Interviewer: The target is the CRISPR system Cms protein Csm2, from Pseudomonadota: MSYSNTNTSSSPVEWTVTLKLDPPLAGDLFSTQAERAARKCRSSKTENKSTQIRRFYDELVLWHEQVKTAPDPKAKFREIEPYLQMLRAKAAYARARKLIDENFRVLVNALLDGIKDPASLENGKLFFEAFLGFRKFLEMNEK

The starting nanobody, numbered sequentially along its chain, is: EVQLVESGGGVVQPGGSLRLSCVASRINFRLRFMAWYRQTPGNQRDWLATIAPSGRTGYADSVKGRFTVSRDNAKNTVYLQMNSLRPEDTALYYCRDLVGDYWGQGTLVTVSS

Predicted complex (target, then binder):
Amino acid sequence: MSYSNTNTSSSPVEWTVTLKLDPPLAGDLFSTQAERAARKCRSSKTENKSTQIRRFYDELVLWHEQVKTAPDPKAKFREIEPYLQMLRAKAAYARARKLIDENFRVLVNALLDGIKDPASLENGKLFFEAFLGFRKFLEMNEK
Amino acid sequence: EVQLVESGGGVVQPGGSLRLSCVASRINFRLRFMAWYRQTPGNQRDWLATIAPSGRTGYADSVKGRFTVSRDNAKNTVYLQMNSLRPEDTALYYCRDLVGDYWGQGTLVTVSS
Repeated sequence: MSYSNTNTSSSPVEWTVTLKLDPPLAGDLFSTQAERAARKCRSSKTENKSTQIRRFYDELVLWHEQVKTAPDPKAKFREIEPYLQMLRAKAAYARARKLIDENFRVLVNALLDGIKDPASLENGKLFFEAFLGFRKFLEMNEK
Repeated sequence: EVQLVESGGGVVQPGGSLRLSCVASRINFRLRFMAWYRQTPGNQRDWLATIAPSGRTGYADSVKGRFTVSRDNAKNTVYLQMNSLRPEDTALYYCRDLVGDYWGQGTLVTVSS
């Protein structure tokens, strides 16, 4: 009797990314790093459509606004952090539905790994804004 | 409230030039990707040019070489220099904050003899 190890391994994830969102920030965080991420996360016919990508950004903006306007932003961040982290599960679900690609799922997780307090939440929002801007810029200028 | 206000439109003869301006308020302008579009009646808005926060630019083929987009971050302003204007450039011109998805109300450019 042989043990069959039919490993249905998917292609290995070739892209890894770490985002440092706490000060001091890298000078290229909102430029070269965001553009590199945008190049990895381009739209296809079925995956990474702008409406799908935008849903993640809009939720991040929602949480940022609640924390920013709270009387005690640090306390508010601790309150909402578990719900912010649910974006990992939403990305996994969207990936399973092939609405986003693996590169964007990896980016969402890297973003959430970098968000630990109100300041890094704001910088995560700014990174995502730059990422969206480069995505649109590339779509308009590099077909 | 975010506002984008275009100006500088007008009537010009073919071969002429115009410079459009778009002043932005209540956004972090220096971090924004800004774009120009135009629209003729009954048609969708057509993309013309984009300018990144760094100043990198991109253009639609229809205007490349004739139009130049630029920005002045100190004045929260994006510009469109339009040269060698043609009758088919007659349109309502809009600026747009690409990420925030905010639009101005437009400025009319008419190119006619």

Designer: Every structure and every effect on binding here is a computed prediction, not a measurement.

Interviewer: Is a candidate with the binder mutations F33→Y, L98→A and G100→W an upgrade or a downgrade?

Designer: A large predicted downgrade, with no reliable binding pose. Originally, F33 in CDR1 rests against the target's G133, F134 and F137, and L98 in CDR3 against its K136 and M140. Shortening the leucine may sacrifice nonpolar contact, but the added hydroxyl or bulky tryptophan could also be responsible.

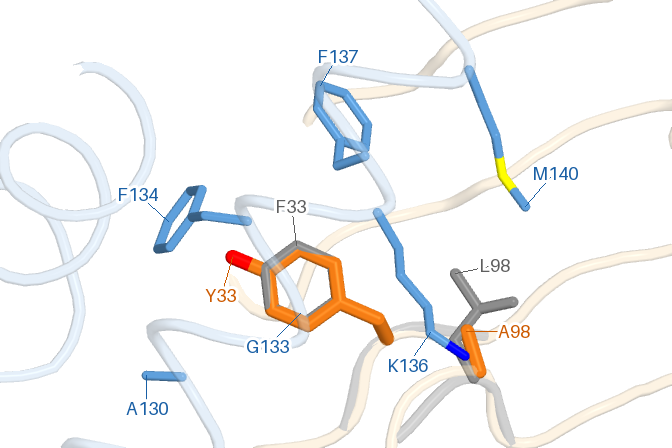
F33→Y and L98→A laid onto the starting pose near G133, F137 and M140, with old side chains gray, new ones orange and target residues blue. In every panel, a dashed line is a polar contact in that particular model; some don't hold up in repeat predictions, and the text doesn't count them.

Interviewer: How would you describe the impact of F33→L with G100→S?

Designer: Strongly negative, most likely, and the binder's placement becomes uncertain. G100 only grazes the target's R54, so I suspect the lost ring at 33: leucine is hydrophobic but lacks a flat face to lay over the target's helix.

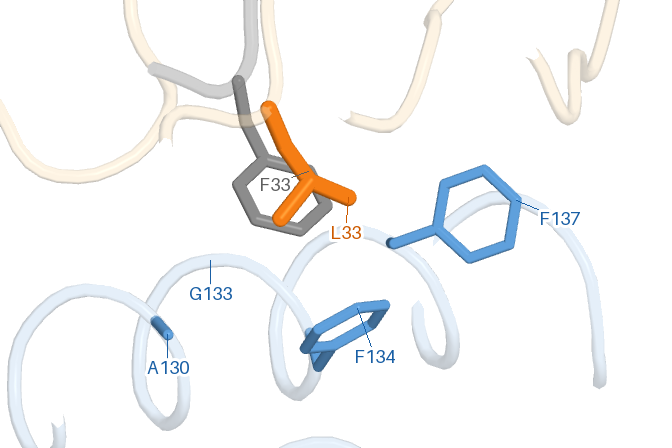
F33→L beside the target's G133, F134 and F137.

Interviewer: Do N28→I, A52→F and G100→R weaken the interaction?

Designer: Yes, severely, in a prediction that settles on no pose. N28 in CDR1 has no lasting target contact, while A52 in CDR2 meets the target's F137. Phenylalanine might crowd that spot, and arginine at 100 might repel the target's R54.

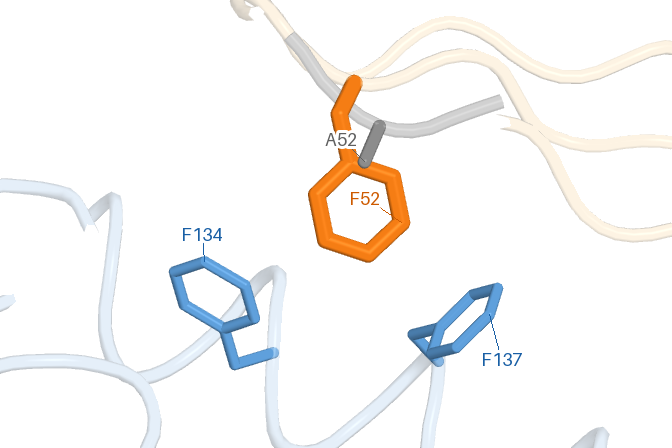
A52→F near the target's F134 and F137.

Interviewer: Would L31→R with L98→W bind better or worse than the starting design?

Designer: Worse, by prediction. In CDR1, residue 31 trades a faint contact with the target's L126 for contact with its F30. W98 still meets K136 and M140 and adds F137, but loses the backbone hydrogen bond to K136. The larger ring may displace the loop, and a charge may suit the hydrophobic surroundings of 31 poorly.

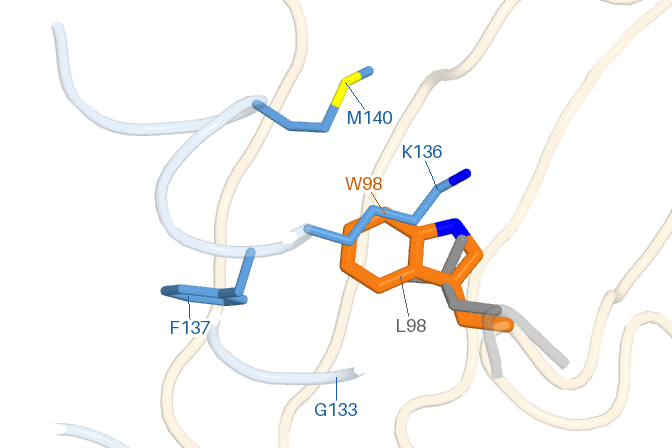
L98→W among the target's K136, F137 and M140.

Interviewer: Is R32→S with G100→L an upgrade or a downgrade?

Designer: A predicted upgrade, and it becomes the working design. Serine in CDR1 gives up the arginine's slight contact with the target's E129, while L100 brushes Y57 and E129 as well as R54. Leucine may cover more surface or stiffen CDR3, but such light contacts don't fully explain the gain.

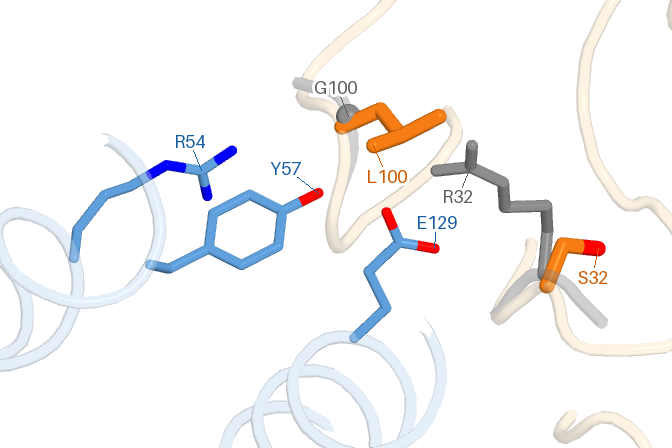
G100→L and R32→S near the target's R54, Y57 and E129.

Interviewer: What is the impact of V99→D and L100→W on that design?

Designer: Very negative, most likely, leaving no dependable pose. V99 in CDR3 sits against the target's E129 and L132, and its backbone hydrogen-bonds to R54. Aspartate would bring a negative charge next to a glutamate and a leucine, and tryptophan may be too large at 100.

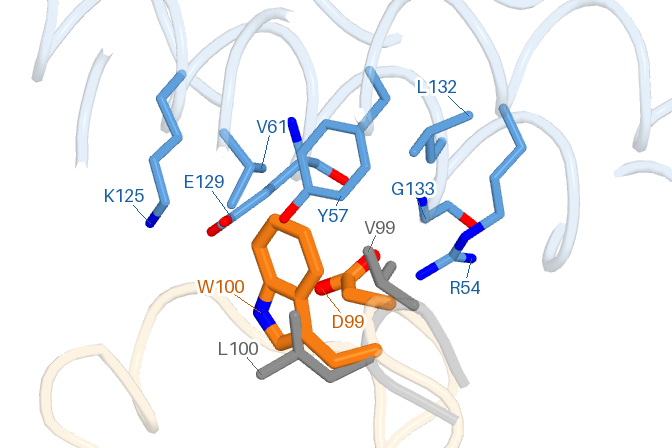
V99→D and L100→W laid onto the earlier pose near the target's R54, Y57, E129 and L132.

Interviewer: Do T57→M and V99→I weaken the interaction?

Designer: Yes, the predicted weakening is large. Residue 57 in CDR2 skims the target's F137 either way, and I99 keeps the valine's contacts while adding G133. The contacts don't explain this loss.

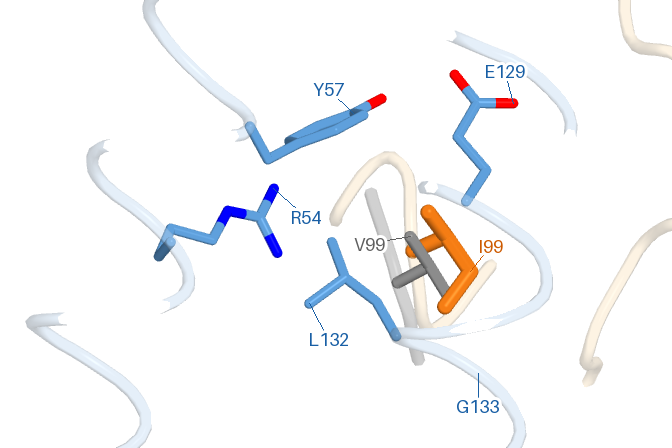
V99→I near the target's R54, E129, L132 and G133.

Interviewer: Would T50→D with A52→Q bind better or worse than the working design?

Designer: It is expected to bind worse. Both CDR2 residues keep touching the target's F137, while D50 gains a hydrogen bond to N141 and Q52 reaches F134. Shielding charged or polar groups from water against aromatic rings may cost more than those contacts repay.

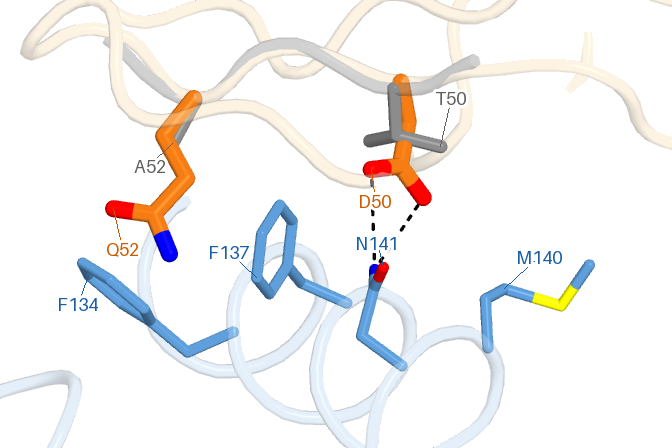
T50→D and A52→Q by the target's F134, F137 and N141.

Interviewer: Are F33→H, L98→G and V99→N an upgrade or a downgrade?

Designer: A steep predicted downgrade, with no clear docking position. Hydrophobic side chains that cover the target's F134, M140 and L132 become polar or vanish, which plausibly dismantles the middle of the interface.

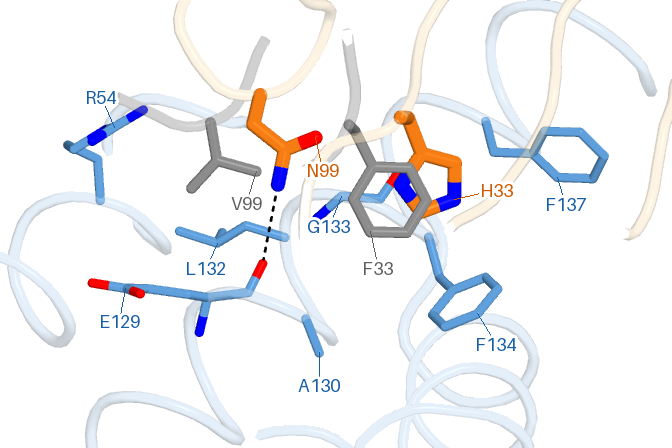
F33→H and V99→N near the target's E129, L132, F134 and F137.

Interviewer: How would you describe the impact of F33→T, T50→F and A52→I?

Designer: Heavily negative, most likely; no convincing complex forms. All three original residues touch the target's F137. Removing a ring at 33 while adding bulk at 50 and 52 probably spoils the fit around it.

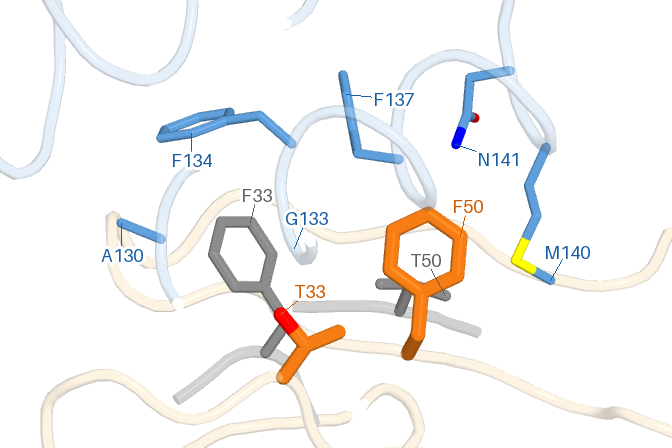
F33→T and T50→F around the target's F134 and F137.

Interviewer: Do L31→T, F33→N and L100→I weaken the interaction?

Designer: Yes, greatly, and the predicted pose is unreliable. In the working design, L31 lies against the target's F30 and L126. Smaller polar residues at 31 and 33 would strip CDR1 of hydrophobic contact, though the different branching at 100 could contribute.

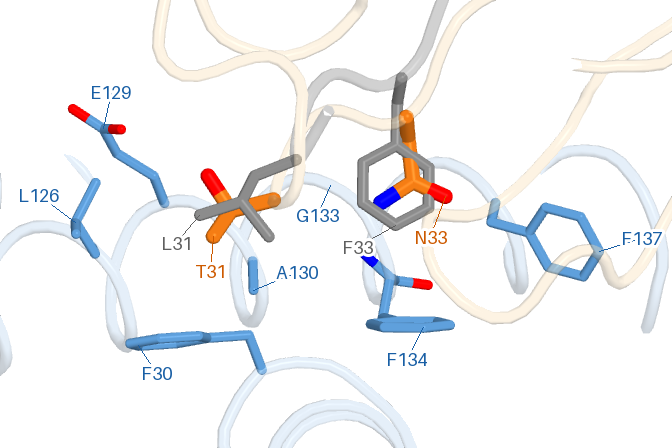
F33→N and L31→T near the target's F30, L126 and F134.

Interviewer: Would L31→M, A52→V and R96→Y bind better or worse?

Designer: Better, according to the prediction, so all three enter the working design. M31 retains the target's F30 but not L126, and V52 meets F134 as well as F137. In CDR3, R96 places a positive charge near the target's K136, whereas Y96 hydrogen-bonds to it. Relieving that repulsion and adding modest nonpolar bulk could both help.

Elsewhere, L98 regains its backbone hydrogen bond to K136. The binder's F33 and R56 lose contact with F137, and R56 is no longer close to the target's like-charged R39.

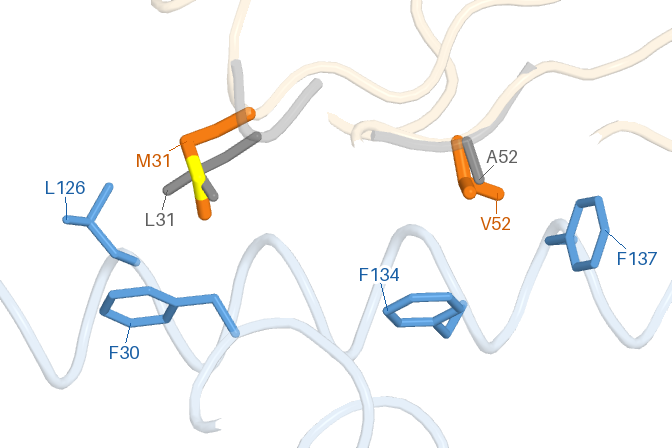
L31→M and A52→V beside the target's F30, L126, F134 and F137.

Interviewer: Is the candidate with R56→M, Y96→D and D101→W an upgrade or a downgrade?

Designer: A major predicted downgrade, without a trustworthy pose. Methionine cannot form the salt bridge that R56 in CDR2 makes with the target's E35. The tyrosine that bonds to K136 also goes, as does an acidic CDR3 residue near R54. Any of these might matter.

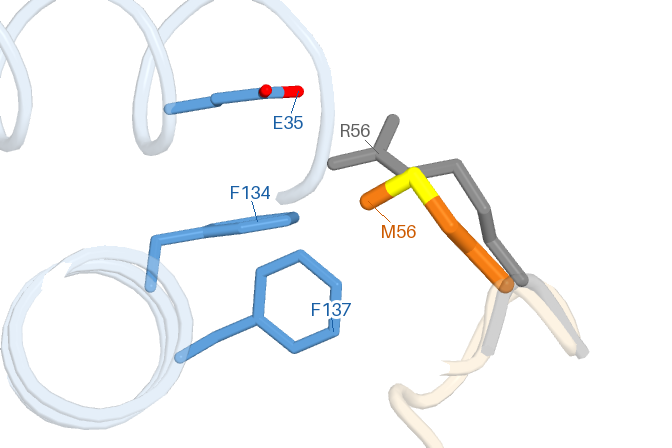
R56→M near the target's E35, F134 and F137.

Interviewer: What impact do T50→V, V52→W and G58→Q have?

Designer: A sharply negative one, most likely, with the pose unresolved. All three CDR2 positions border the target's F137, though G58 does so only lightly. My guess is that tryptophan overfills the space that valine occupies beside F134 and F137.

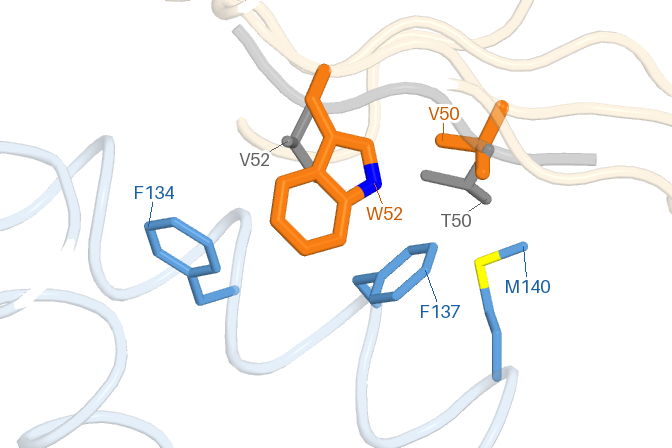
V52→W and T50→V against the target's F134, F137 and M140.

Interviewer: Do F33→Y and T50→Y weaken the interaction?

Designer: Yes, the model shows a large loss and cannot place the binder firmly. F33 now covers the target's A130, G133 and F134, where a hydroxyl may find no room or partner. Tyrosine at 50 could also collide with F137.

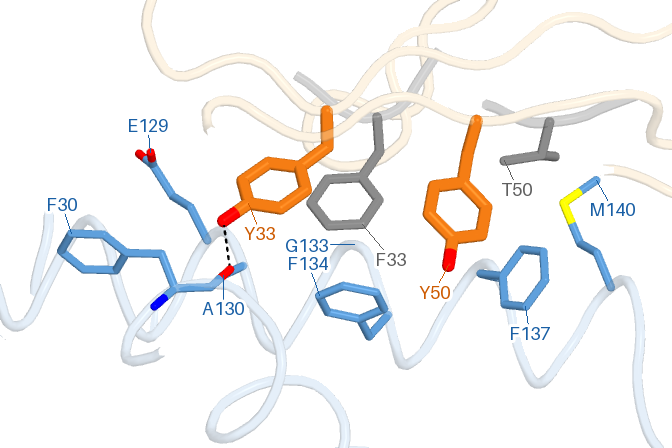
F33→Y and T50→Y near the target's A130, G133, F134 and F137.

Interviewer: Would G58→K with D101→E bind better or worse than the working design?

Designer: Better, as predicted, and both carry forward. Where glycine only skims the target's F137 and N141, K58 lies along F137 and M140 and hydrogen-bonds to the backbone of F137, L138 and M140. That suits lysine, since a helix end exposes carbonyl oxygens to its charged tip.

D101 merely grazes R54, but the longer E101 rests against it and forms salt bridges with R54 and K136. Either mutation could drive the gain. M31 also recovers L126, and R56 returns to F137 and the vicinity of R39.

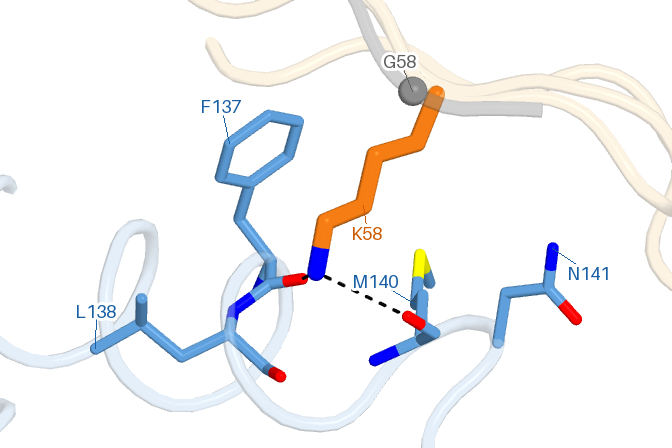
G58→K beside the target's F137, L138, M140 and N141.

Interviewer: Are F33→H, T50→V and R56→V an upgrade or a downgrade?

Designer: A large predicted downgrade. H33 keeps the target's G133 and F134 but loses A130, and V56 loses the E35 salt bridge and most contact with F137. V50 preserves the threonine's contacts, and V52 picks up F134, so I suspect the changes at 33 and 56.

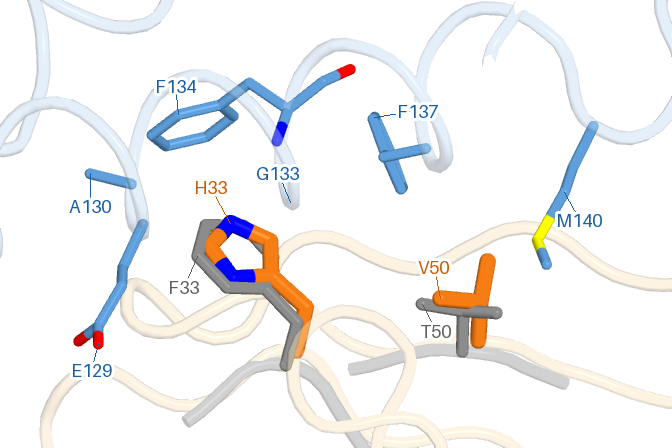
F33→H and T50→V near the target's A130, F134, F137 and M140.

Interviewer: How would you describe the impact of F33→W, R56→Y and V99→A?

Designer: Strongly negative, most likely, with no credible pose. Tryptophan may crowd the target's helix at G133, tyrosine cannot replace the charge pairing with E35, and alanine offers less surface to L132.

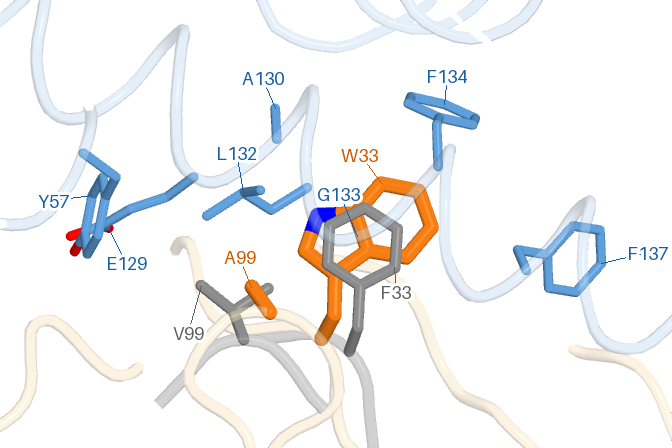
F33→W and V99→A near the target's L132, G133 and F134.

Interviewer: Which design comes out best overall?

Designer: The one combining L31→M, R32→S, A52→V, G58→K, R96→Y, G100→L and D101→E, which has a confidently modelled interface and is predicted to bind far better than the start: EVQLVESGGGVVQPGGSLRLSCVASRINFRMSFMAWYRQTPGNQRDWLATIVPSGRTKYADSVKGRFTVSRDNAKNTVYLQMNSLRPEDTALYYCYDLVLEYWGQGTLVTVSS

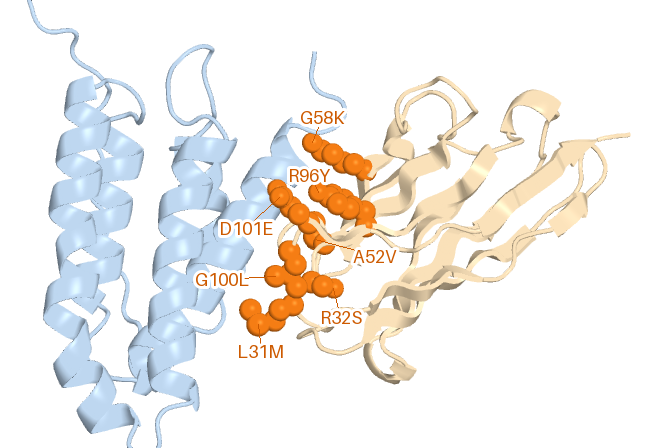
The final complex, with the target pale blue, the binder pale orange and side chains that differ from the start as orange spheres.

Interviewer: What does this target want from a binder?

Designer: The predictions favor close nonpolar cover of its helix around G133, F134 and F137. On the binder, that means phenylalanine at 33, compact residues such as T50 and V52, and L98 and V99 against the target's M140 and L132. M31 covers the target's F30 and L126, and the framework's W47 meets its M140 and N141.

Around that core, they favor complementary polar groups: the binder's R56 for E35, E101 for R54 and K136, and K58 for the backbone at the helix end. Its Y59 and D61 hydrogen-bond to the target's N141. A neutral residue at 96 may avoid repelling K136, although the tyrosine's hydrogen bond does not persist in the final model.

They disfavor replacing F33, R56 or V99, shrinking L98, and putting large rings or buried charge at 50 and 52. Since every candidate changes several residues, these preferences are inferred from combinations.